The target was the type II secretion system protein I from *Serratia marcescens*, and the binder was an antibody Fv, a VH paired with a VL, each numbered sequentially along its own chain.

Target: MRSLSAIEAKTVALWVADNQLTLLQLDPRPPTLAWHSGTTVMAGETWHWRYRGRETSDAGMRAIAIEVRRDPQDRNALVEMLTYRALP

Starting design: VH: EVQLQQSGVELVRAGSSVKMSCKASGYIFVIHELNWVKQRPGQGLEWIGYNDPLDGEATYNEKFKGKTTLTVDKSSNTAYMQLRSLTSEDSAVYFCARFHSEIITPRKDYWGQGTTLTVSS VL: DIQMTQIPSSLSASLGDRVSISCRASQDVYGLLNWYQQKPDGTIKLLIYFADNLESGVPSRFSGSGSGTDYSLTISNLEQEDIATYFCQQEYRYPLTFGGGTKLEIK

Here is the predicted structure of the unmutated complex.
């Protein structure tokens, strides 16, 4: 089964994003300010994500921004999420 | 094998503009940022900025914002840097680079060979 | 901007020596500090990322240490191929900034 409705696709993309952010919170090394890309297979489809660290106004804190796409060439992400972590 | 092939030596007159290129191969172009770095003779390295090759947006070191324009062409896997209103201060070697990634294989950094710009009066 | 001060600016040592290069940031960079090598032919590569992580393919005689504002690169058992200029670089905040470099020569 490879066809997903728009609502189903956004829901799965949100799960992909949340899973990647959870893995990043567990990683002892915070992401750099550069984009980092990868893929995840979920619900019978390949999902393309990328994340980066973002500066914050708080010393010793880094934001993590993630984007998830069905097509890696799409200009607009299907899902965007932001979270925060402390620097070591 | 990842390669960043930069355009050749430039000799230009002060007051003019120049556009140099960085052609990427050996990886999926849109998944990595391409950075530009300046090195004046006998001096250290200065980060100019980068392009996000997916959407073409540039982030600049404020020092270079009025001097440079960073663009990408996804169809040719090529990044460009334009320098305007050239002065002798712009004479340098300019590198493009794909910085280290913890996730994306290959993880190591890759640098172009550099483009030497000489600005004559 | 975060200023990076490298000491020394140049260094002369013998084969087999152990040398250290210092890098000080003008503010805490939280271990987000990298070390690059530039060979005499101009080629550049990363040696150490996040203060003390050795990049793939880099000999183990290279090591990094430090925290806060103070970092160092140590090269043990110097070899001829280590003739280069070494730069520290912070990636805690934009603009990314480099140290002034340390030119290493072998006597």
């Amino acid at each position: 089964m490879r066809s997903l409705s728009a609502i189903e696709a956004k829901t799965v993309a949100l799960w992909v994003a949340d899973n990647q952010l959870t893995l990043l919170q567990l990683d002892p090394r915070p992401p750099t300010l550069a984009w980092h890309s990868g893929t995840t297979v979920m619900a019978g489809e390949t999902w393309h994500w990328r994340y980066r660290g973002r500066e914050t106004s708080d010393a010793g804190m880094r934001a993590i921004a993630i984007e998830v796409r069905r097509d890696p060439q799409d200009r607009n992400a299907l899902v965007e999420m932001l979270t925060y972590r402390a620097l070591p | 094998e990842v390669q960043l092939q930069q355009s050749g030596v430039e000799l230009v007159r002060a007051g003019s503009s120049v556009k140099m290129s960085c052609k990427a191969s050996g990886y999926i172009f849109v998944i990595h940022e391409l950075n530009w770095v300046k090195q004046r003779p006998g001096q250290g390295l200065e980060w100019i900025g980068y392009n996000d090759p997916l959407d073409g947006e540039a982030t600049y070191n404020e020092k270079f914002k009025g001097k440079t324009t960073l663009t990408v062409d996804k169809s040719s896997n090529t990044a460009y840097m334009q320098l305007r209103s050239l002065t002798s201060e712009d004479s340098a070697v300019y590198f493009c680079a794909r910085f280290h990634s913890e996730i994306i294989t290959p993880r190591k950094d890759y640098w172009g060979q550099g483009t030497t710009l000489t600005v004559s009066s | 901007d975060i200023q990076m001060t490298q000491i020394p600016s140049s260094l002369s040592a013998s084969l087999g020596d152990r040398v250290s290069i210092s890098c000080r940031a003008s503010q805490d960079v939280y271990g987000l500090l990298n070390w690059y090598q530039q060979k005499p032919d101009g080629t550049i590569k990363l040696l150490i990322y996040f203060a003390d992580n050795l990049e793939s393919g880099v000999p183990s005689r290279f090591s990094g240490s430090g925290s806060g504002t103070d970092y160092s690169l140590t090269i043990s058992n110097l070899e001829q191929e280590d003739i280069a200029t070494y730069f520290c670089q912070q990636e805690y905040r934009y603009p990314l900034t480099f140290g002034g470099g340390t030119k290493l020569e072998i006597k």

Every structure and binding outcome in this talk was computed by a prediction model; none was measured.

The first mutant was VH D52W + L54Q, both in CDR-H2. D52 had hydrogen-bonded to the target's W35, rested against it, and formed a salt bridge with R50. L54 had sat against R50, R69 and Q73. D52W + L54Q within the binding region of the binder was predicted to disfavor binding to the target. The model gave no trustworthy placement, so there were no new contacts to read. One likely factor is that tryptophan cannot replace aspartate's charge opposite R50. The best design so far was still the starting one.

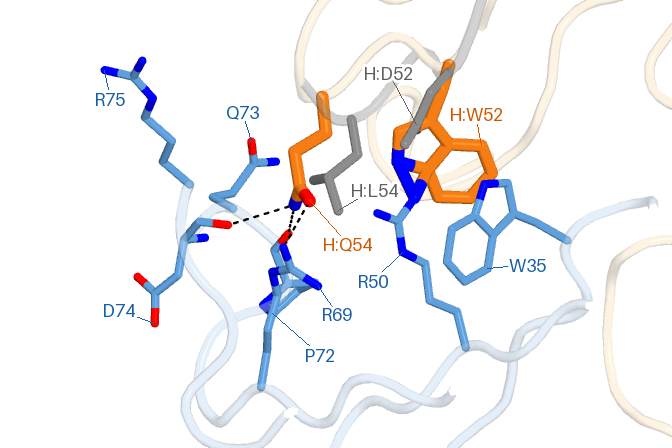
VH D52W and L54Q are shown in orange over the old side chains in gray, with target residues including W35, R50, R69 and Q73 in blue. Throughout, dashed lines are the polar contacts of just the one model drawn; the description keeps to bonds found in a majority of the models.

The next mutant paired VH L54M with VL Y94L. L54 made the contacts just described. Y94, in CDR-L3, had hydrogen-bonded to the backbone of the target's L33, packed against L33 and E55, and used its own backbone to hydrogen-bond E55. The L54M + Y94L mutation was predicted to compromise affinity for the target, and by a large margin. Again no reliable pose emerged. Leucine at 94 has no polar group to replace the tyrosine's, which may have hurt, but the two changes can't be separated. Neither was kept.

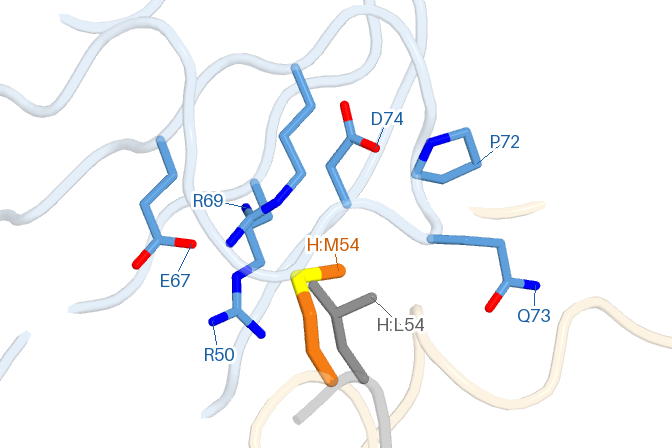
VH L54M is shown with target residues including R50, E67, R69 and Q73.

Then came two mutations in CDR-L1, VL Y30V + L32E. Y30 had packed against the target's G60 and L87, and L32 had also met L87. By the model's estimate, Y30V + L32E appeared strongly detrimental to binding. The new side chains could not be placed with confidence. Putting a charged glutamate where leucine had met another leucine is a plausible problem, though Y30V may have contributed. The best design so far stayed put.

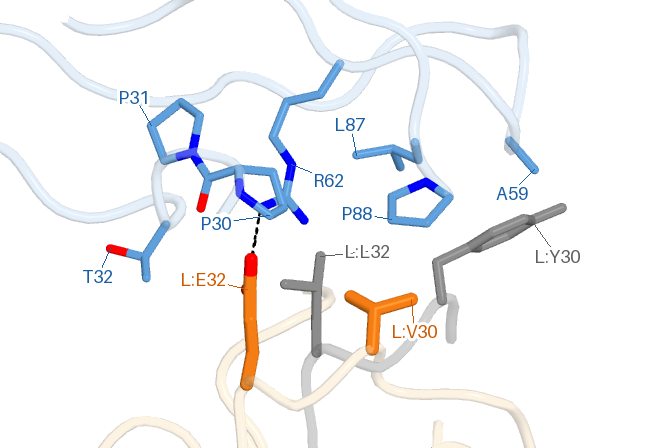
VL Y30V and L32E are shown with target residues including P30, T32, R62 and L87.

The fourth mutant was VH I31L + L54P. I31, in CDR-H1, had packed against the target's S37 and hydrogen-bonded to it through its backbone; L54 still covered R50, R69 and Q73. The model suggested that I31L + L54P left affinity for the target much lower than before. No dependable contacts came back. Proline is smaller than leucine and constrains the backbone, so it may have disturbed the loop, but this mutant alone could not assign the blame. It was set aside.

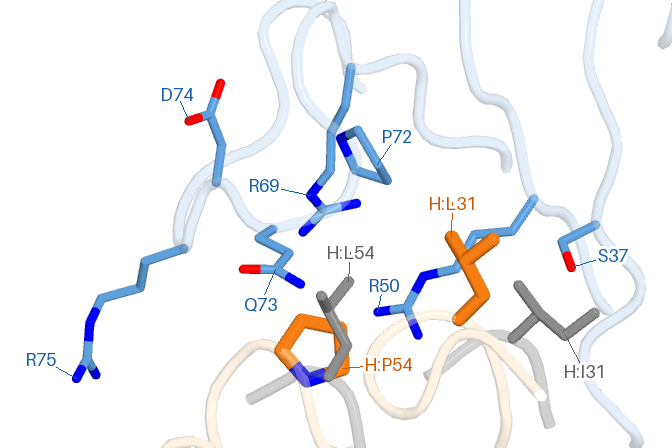
VH I31L and L54P are shown with target residues including S37, R50, R69 and Q73.

The next one carried three mutations: VH L54K + VL E91D + VL Y92R. L54 had its usual contacts. E91 had packed against the target's T32. Y92 had hydrogen-bonded to the backbone of G60, made a backbone hydrogen bond to R62, and rested on L87. L54K + E91D + Y92R, when placed in the running best, was predicted to shift binding to the target unfavorably, and heavily. There was no usable pose. Both L54K and Y92R brought positive charge near target arginines, so repulsion is a reasonable suspicion. The starting design remained the one to beat.

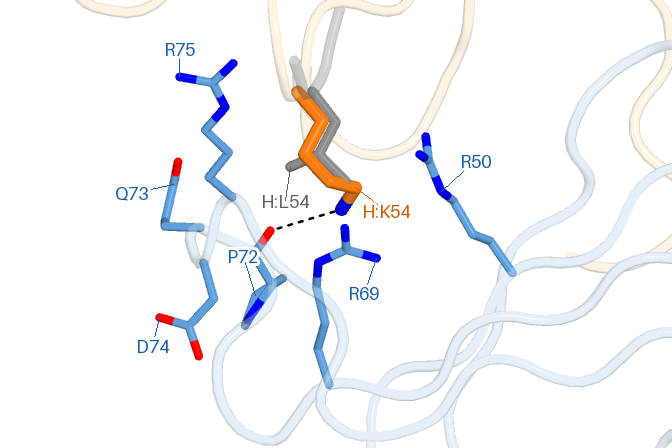
VH L54K is shown with target residues including R50, R69, Q73 and D74.

Next was VH H32F + E102D + T105D. H32, in CDR-H1, and T105, in CDR-H3, had made no lasting contact with the target, while E102, also in CDR-H3, had formed a salt bridge with R29. H32F + E102D + T105D within the binding region of the binder was predicted to favor binding to the target. D102 now hydrogen-bonded to and packed against H36 instead of pairing with R29; F32 and D105 still had no steady contact, and I31 lost its backbone hydrogen bond to S37. The shorter acid may suit H36, but the gain belongs to the trio. All three mutations were carried forward.

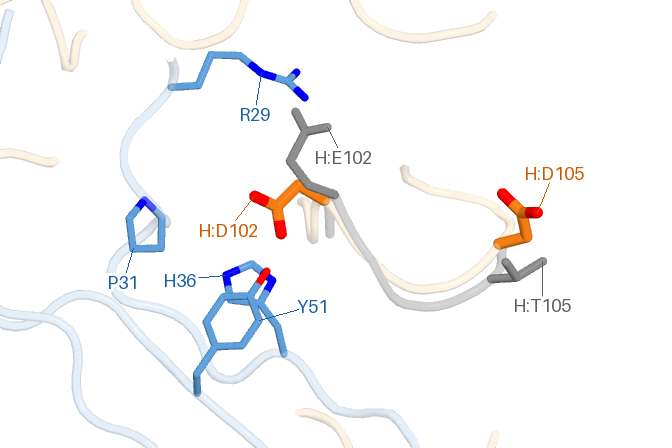
VH E102D and T105D are shown with target residues R29, P31, H36 and Y51.

On that background, VL E91D was tried alone. E91 now packed against the target's T32 and L33, hydrogen-bonded to the backbone of L33, and made a backbone hydrogen bond to R62. The E91D mutation was predicted to spare affinity for the target. D91 kept only T32, but VH I31 regained its backbone bond to S37 and VH D102 gained a salt bridge with R29. Those gains may have offset the losses from a shorter acid. The best design so far kept E91.

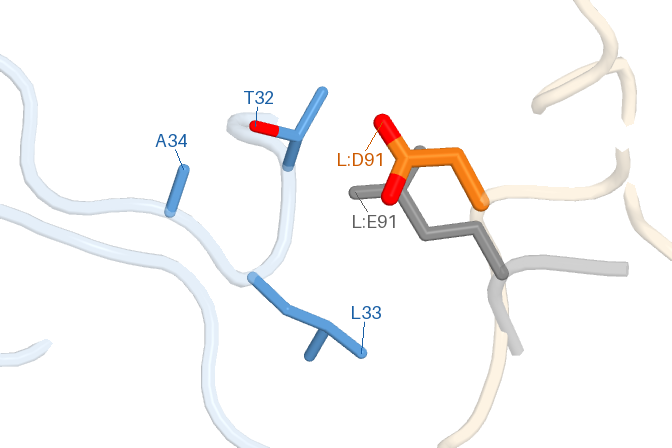
VL E91D is shown with target residues T32, L33 and A34.

The next mutant was VH L54P + VL Y30L. L54 had packed against the target's R50, R69 and Q73, and Y30 against G60 and L87. In the predictions, L54P + Y30L appeared detrimental to binding. P54 made only glancing contact with R50, R69, D74 and R75, while L30 moved to the target's P30. VL L32, E91 and Y92 picked up contacts with T32 and R62, but VL R93 lost its hydrogen bond to the backbone of T56. Proline's smaller side chain probably covered the arginines less well. Neither mutation was kept.

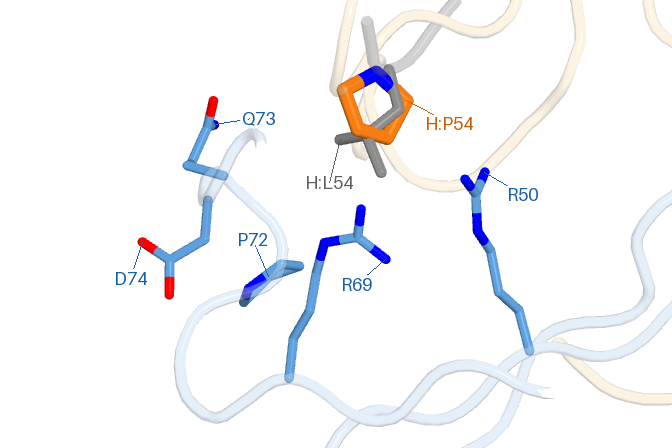
VH L54P is shown with target residues R50, R69, P72, Q73 and D74.

VL L32A followed as a single mutation. L32 had packed against the target's L87. The model suggested that L32A left affinity for the target far lower than before. No confident placement was found for A32. With nothing else changed, the result points to this position, and the likely reason is that alanine is too small to replace leucine's greasy surface. The leucine stayed.

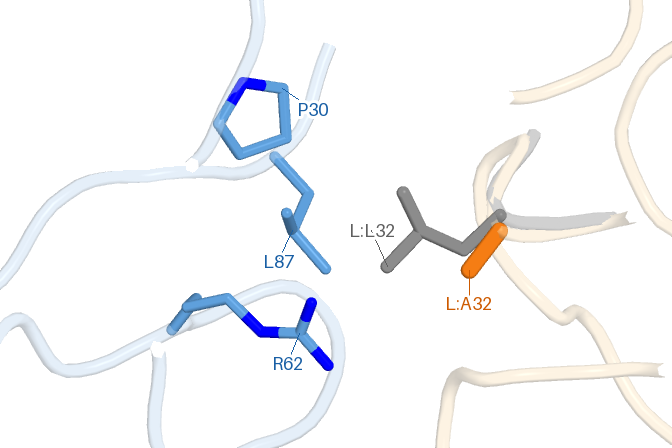
VL L32A is laid onto the earlier design's pose, with target residues P30, R62 and L87.

Then came VH L54E + I104Q + VL Y94R. L54 covered the target's R50, R69 and Q73; I104, in CDR-H3, grazed S37; and Y94 packed against L33 and E55, with a backbone hydrogen bond to E55. L54E + I104Q + Y94R, when placed in the running best, was predicted to shift binding to the target unfavorably. The pose moved. E54 formed salt bridges with R50 and R69 but came close to the like-charged E67; Q104 met L23, and R94 kept only L33. VL Y30 exchanged G60 and L87 for P30 and P88, L32 reached P30, and R93 lost its bond to T56. The charge clash may have offset the new salt bridges. Nothing was carried forward.

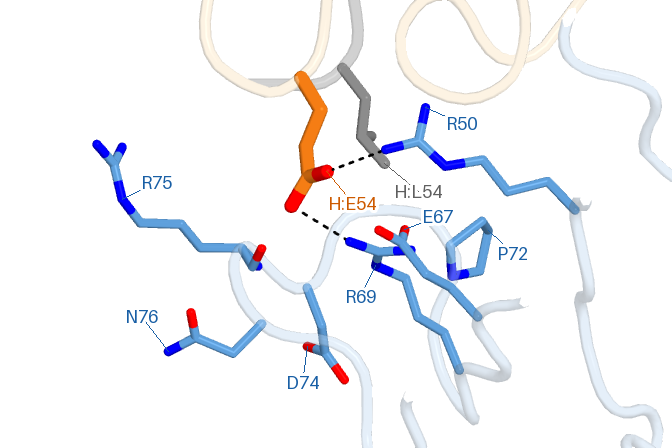
VH L54E is shown with target residues including R50, E67, R69 and D74.

VH I31T was another single mutation. I31 had been packing against the target's S37. I31T within the binding region of the binder was predicted to favor binding to the target. T31 kept that packing and regained the backbone hydrogen bond to S37. Threonine's smaller, more polar side chain may sit more easily beside a serine. T31 joined the best design so far.

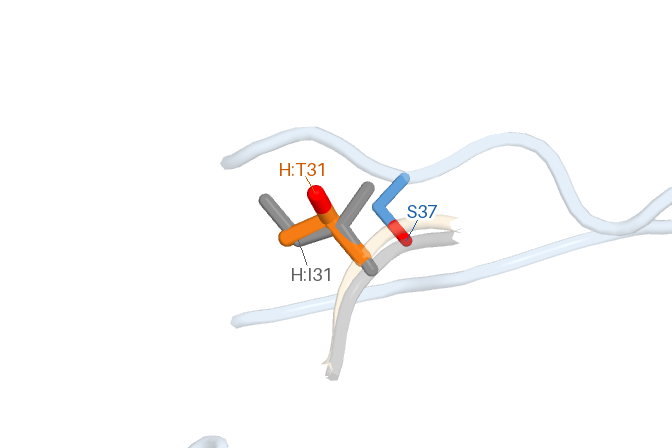
VH I31T is shown with the target's S37.

Next, VH D52G was combined with VL L32K. D52 had hydrogen-bonded to the target's W35 and paired with R50, and L32 had packed against L87. The D52G + L32K mutation was predicted to compromise affinity for the target severely. No new contacts could be trusted. The mutant removed a negative charge opposite R50 and put a positive one where a greasy side chain had been; either could have been costly. Both original residues stayed.

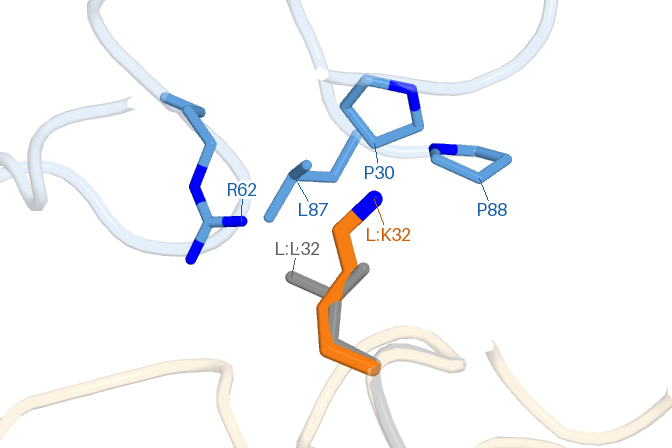
VL L32K is laid onto the earlier design's pose, with target residues P30, R62, L87 and P88.

The next pair was VH D102N + VL E91W. D102 had packed against the target's H36 and hydrogen-bonded to it through its backbone. E91 had touched T32 and L33, with hydrogen bonds to the backbone of L33 and, from its own backbone, to R62. As modelled, D102N + E91W appeared inconsequential for binding. N102 only brushed R29, P30, T32 and H36, while W91 kept T32 and the backbone bond to R62. VH S101 moved onto H36, and VL F50 traded T32 for P88. Small losses and gains may have balanced. The best design so far was unchanged.

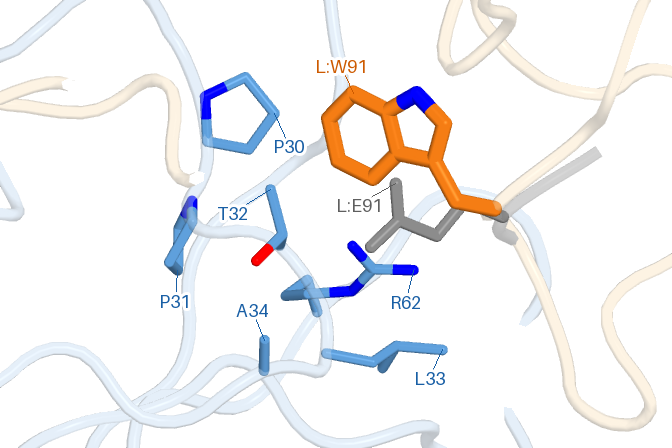
VL E91W is shown with target residues including T32, L33, A34 and R62.

VH R107F + VL E91D came next. R107, in CDR-H3, had no steady target contact, and E91 had the contacts just listed. The model suggested that R107F + E91D left affinity for the target where it was. F107 lightly touched S37, and D91 held only T32. VH E33 gained W35 and S101 gained H36, while D102 lost its backbone bond to H36 and VL F50 lost T32. Contacts were again exchanged without a clear net effect. Neither mutation was adopted.

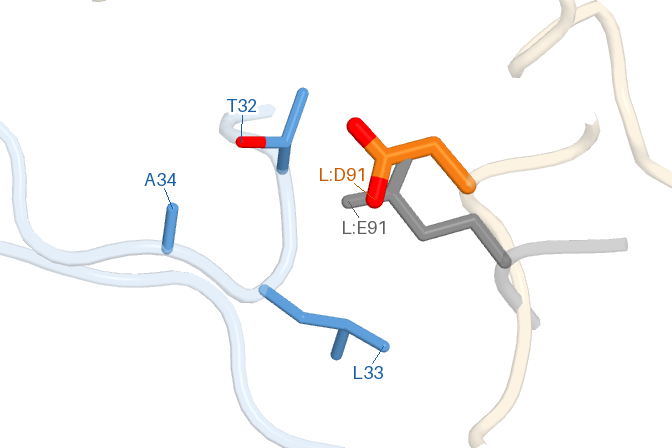
VL E91D is shown with target residues T32, L33 and A34.

Two CDR-H3 mutations followed, VH S101A + I103L. Both old residues had only lightly touched the target's H36. S101A + I103L, when placed in the running best, was predicted to leave binding to the target where it was. A101 packed against H36, while L103 lost steady contact. Both changes were modest in size, which may be why little happened. The older residues stayed.

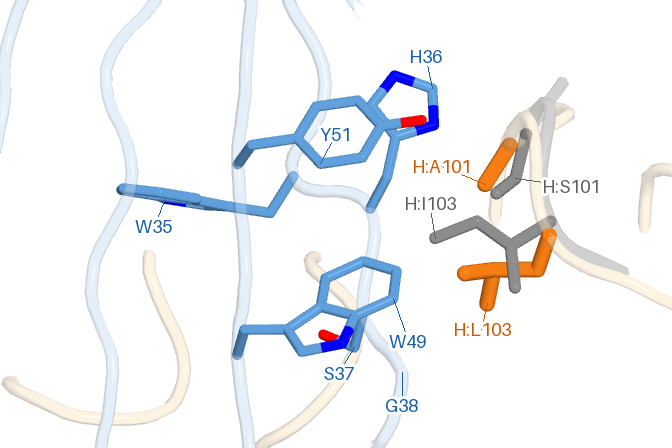
VH S101A and I103L are shown with target residues including H36, S37, W49 and Y51.

VH D52Y tested position 52 by itself. D52 had hydrogen-bonded to the target's W35 and formed a salt bridge with R50. D52Y within the binding region of the binder was predicted to disfavor binding to the target. Y52 packed against W35 and R50 and hydrogen-bonded to R50, and E33 gained a bond to the W35 backbone. But T31 lost its packing on S37, and L54 came away from R50 and R69. The bulkier, uncharged tyrosine probably cost more than its new contacts returned. D52 was retained.

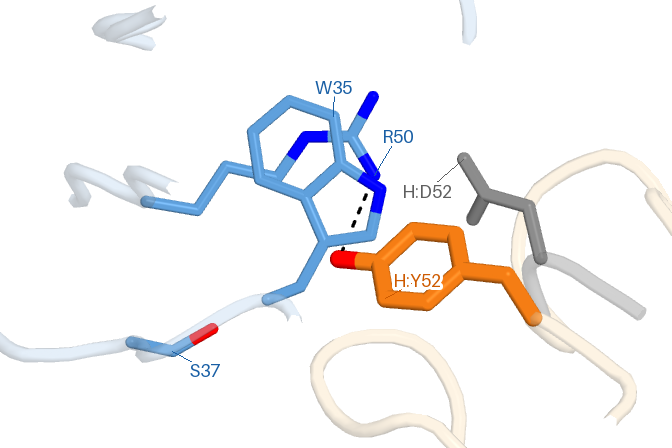
VH D52Y is shown with target residues W35, S37 and R50.

The next mutant was VH E33D + VL Y92F. E33, in CDR-H1, had packed against the target's A34. Y92 had hydrogen-bonded to the G60 backbone, made a backbone bond to R62, and packed against L87. The E33D + Y92F mutation was predicted to boost affinity for the target. The pose shifted. D33 hydrogen-bonded to the backbone of W35 and packed against it; F92 kept the backbone bond to R62 and rested on R62 and L87. VH D52 also packed on W35, I104 on S37 and VL Y30 on P30, though some contacts to H36, G60 and R62 were lost. Aspartate kept the acid and phenylalanine kept the aromatic ring, which may be why both were accommodated. Both went into the best design so far.

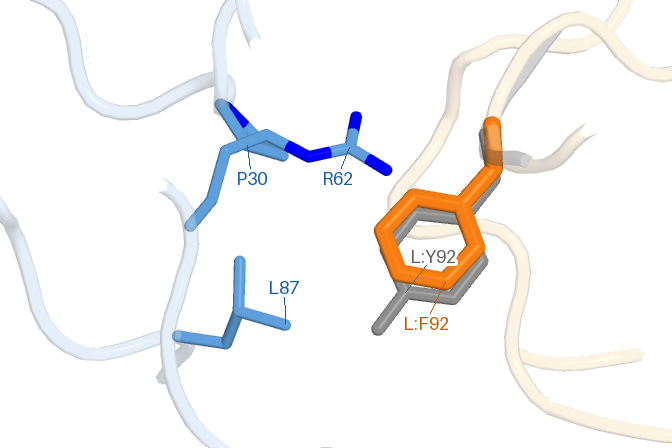
VL Y92F is shown with the old binder laid onto the new pose, with target residues P30, R62 and L87.

Then came VH T31L + VL Y94H. T31 had packed against the target's S37 with a backbone hydrogen bond to it. Y94 had hydrogen-bonded to the backbone of L33, packed against L33, and made a backbone bond to E55. On the model's estimate, T31L + Y94H appeared beneficial to binding. L31 kept both contacts with S37, while H94 kept only its packing on L33. These contacts do not explain the gain, and the two mutations cannot be credited separately. Both were carried forward.

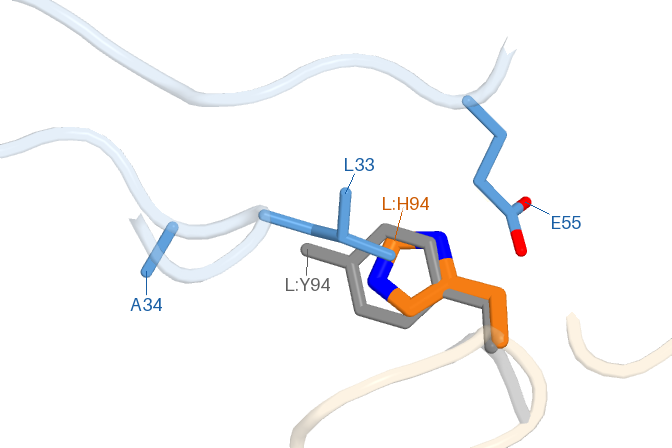
VL Y94H is shown with target residues L33, A34 and E55.

That mutant was the best overall, predicted to bind far better than the starting design. It carried VH I31L, H32F, E33D, E102D and T105D, with VL Y92F and Y94H.

Best design: VH: EVQLQQSGVELVRAGSSVKMSCKASGYIFVLFDLNWVKQRPGQGLEWIGYNDPLDGEATYNEKFKGKTTLTVDKSSNTAYMQLRSLTSEDSAVYFCARFHSDIIDPRKDYWGQGTTLTVSS VL: DIQMTQIPSSLSASLGDRVSISCRASQDVYGLLNWYQQKPDGTIKLLIYFADNLESGVPSRFSGSGSGTDYSLTISNLEQEDIATYFCQQEFRHPLTFGGGTKLEIK

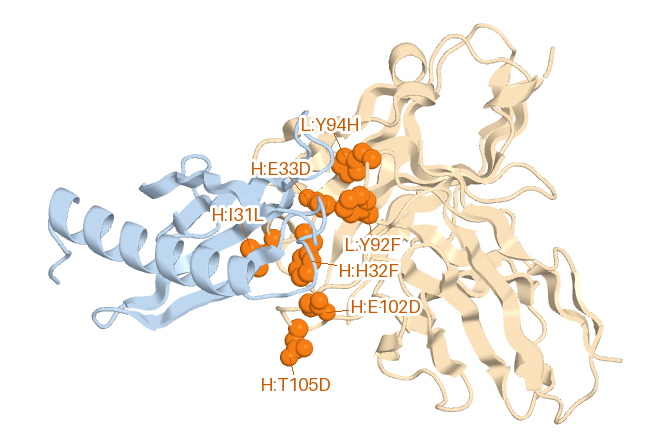
The whole complex is shown with the target in pale blue, the binder in pale orange, and the side chains that differ from the start as orange spheres.

So what does this target want from a binder? On VH, the predictions favor aspartate at 52, facing W35 and R50. Tyrosine lost on its own, and tryptophan and glycine lost in combinations. They also favor leucine at 54, against R50, R69 and Q73; every replacement came in a losing mutant, though never alone. Position 33 suits an acid that can reach the W35 backbone, and aspartate was part of a gain. Position 31 should keep its contact with S37: threonine beat isoleucine alone, and leucine later replaced threonine in a winning pair.

On VL, the clearest need is leucine at 32, since alanine alone was very costly and both charged replacements sat in losing mutants. An aromatic residue looks sensible at 92, against R62 and L87, and tyrosine at 30 is the safer choice, though neither was tested alone. Histidine at 94 came with a gain, but its own share is unknown.

VL 91 and VH 101, 103 and 107 tolerated the changes tried, so they promise little. VH 102 accepted aspartate in a winning trio and asparagine in a neutral pair. Above all, the predictions favor avoiding charge or lost bulk at VL 32, loss of the acid at VH 52, and added positive charge near the target's arginines.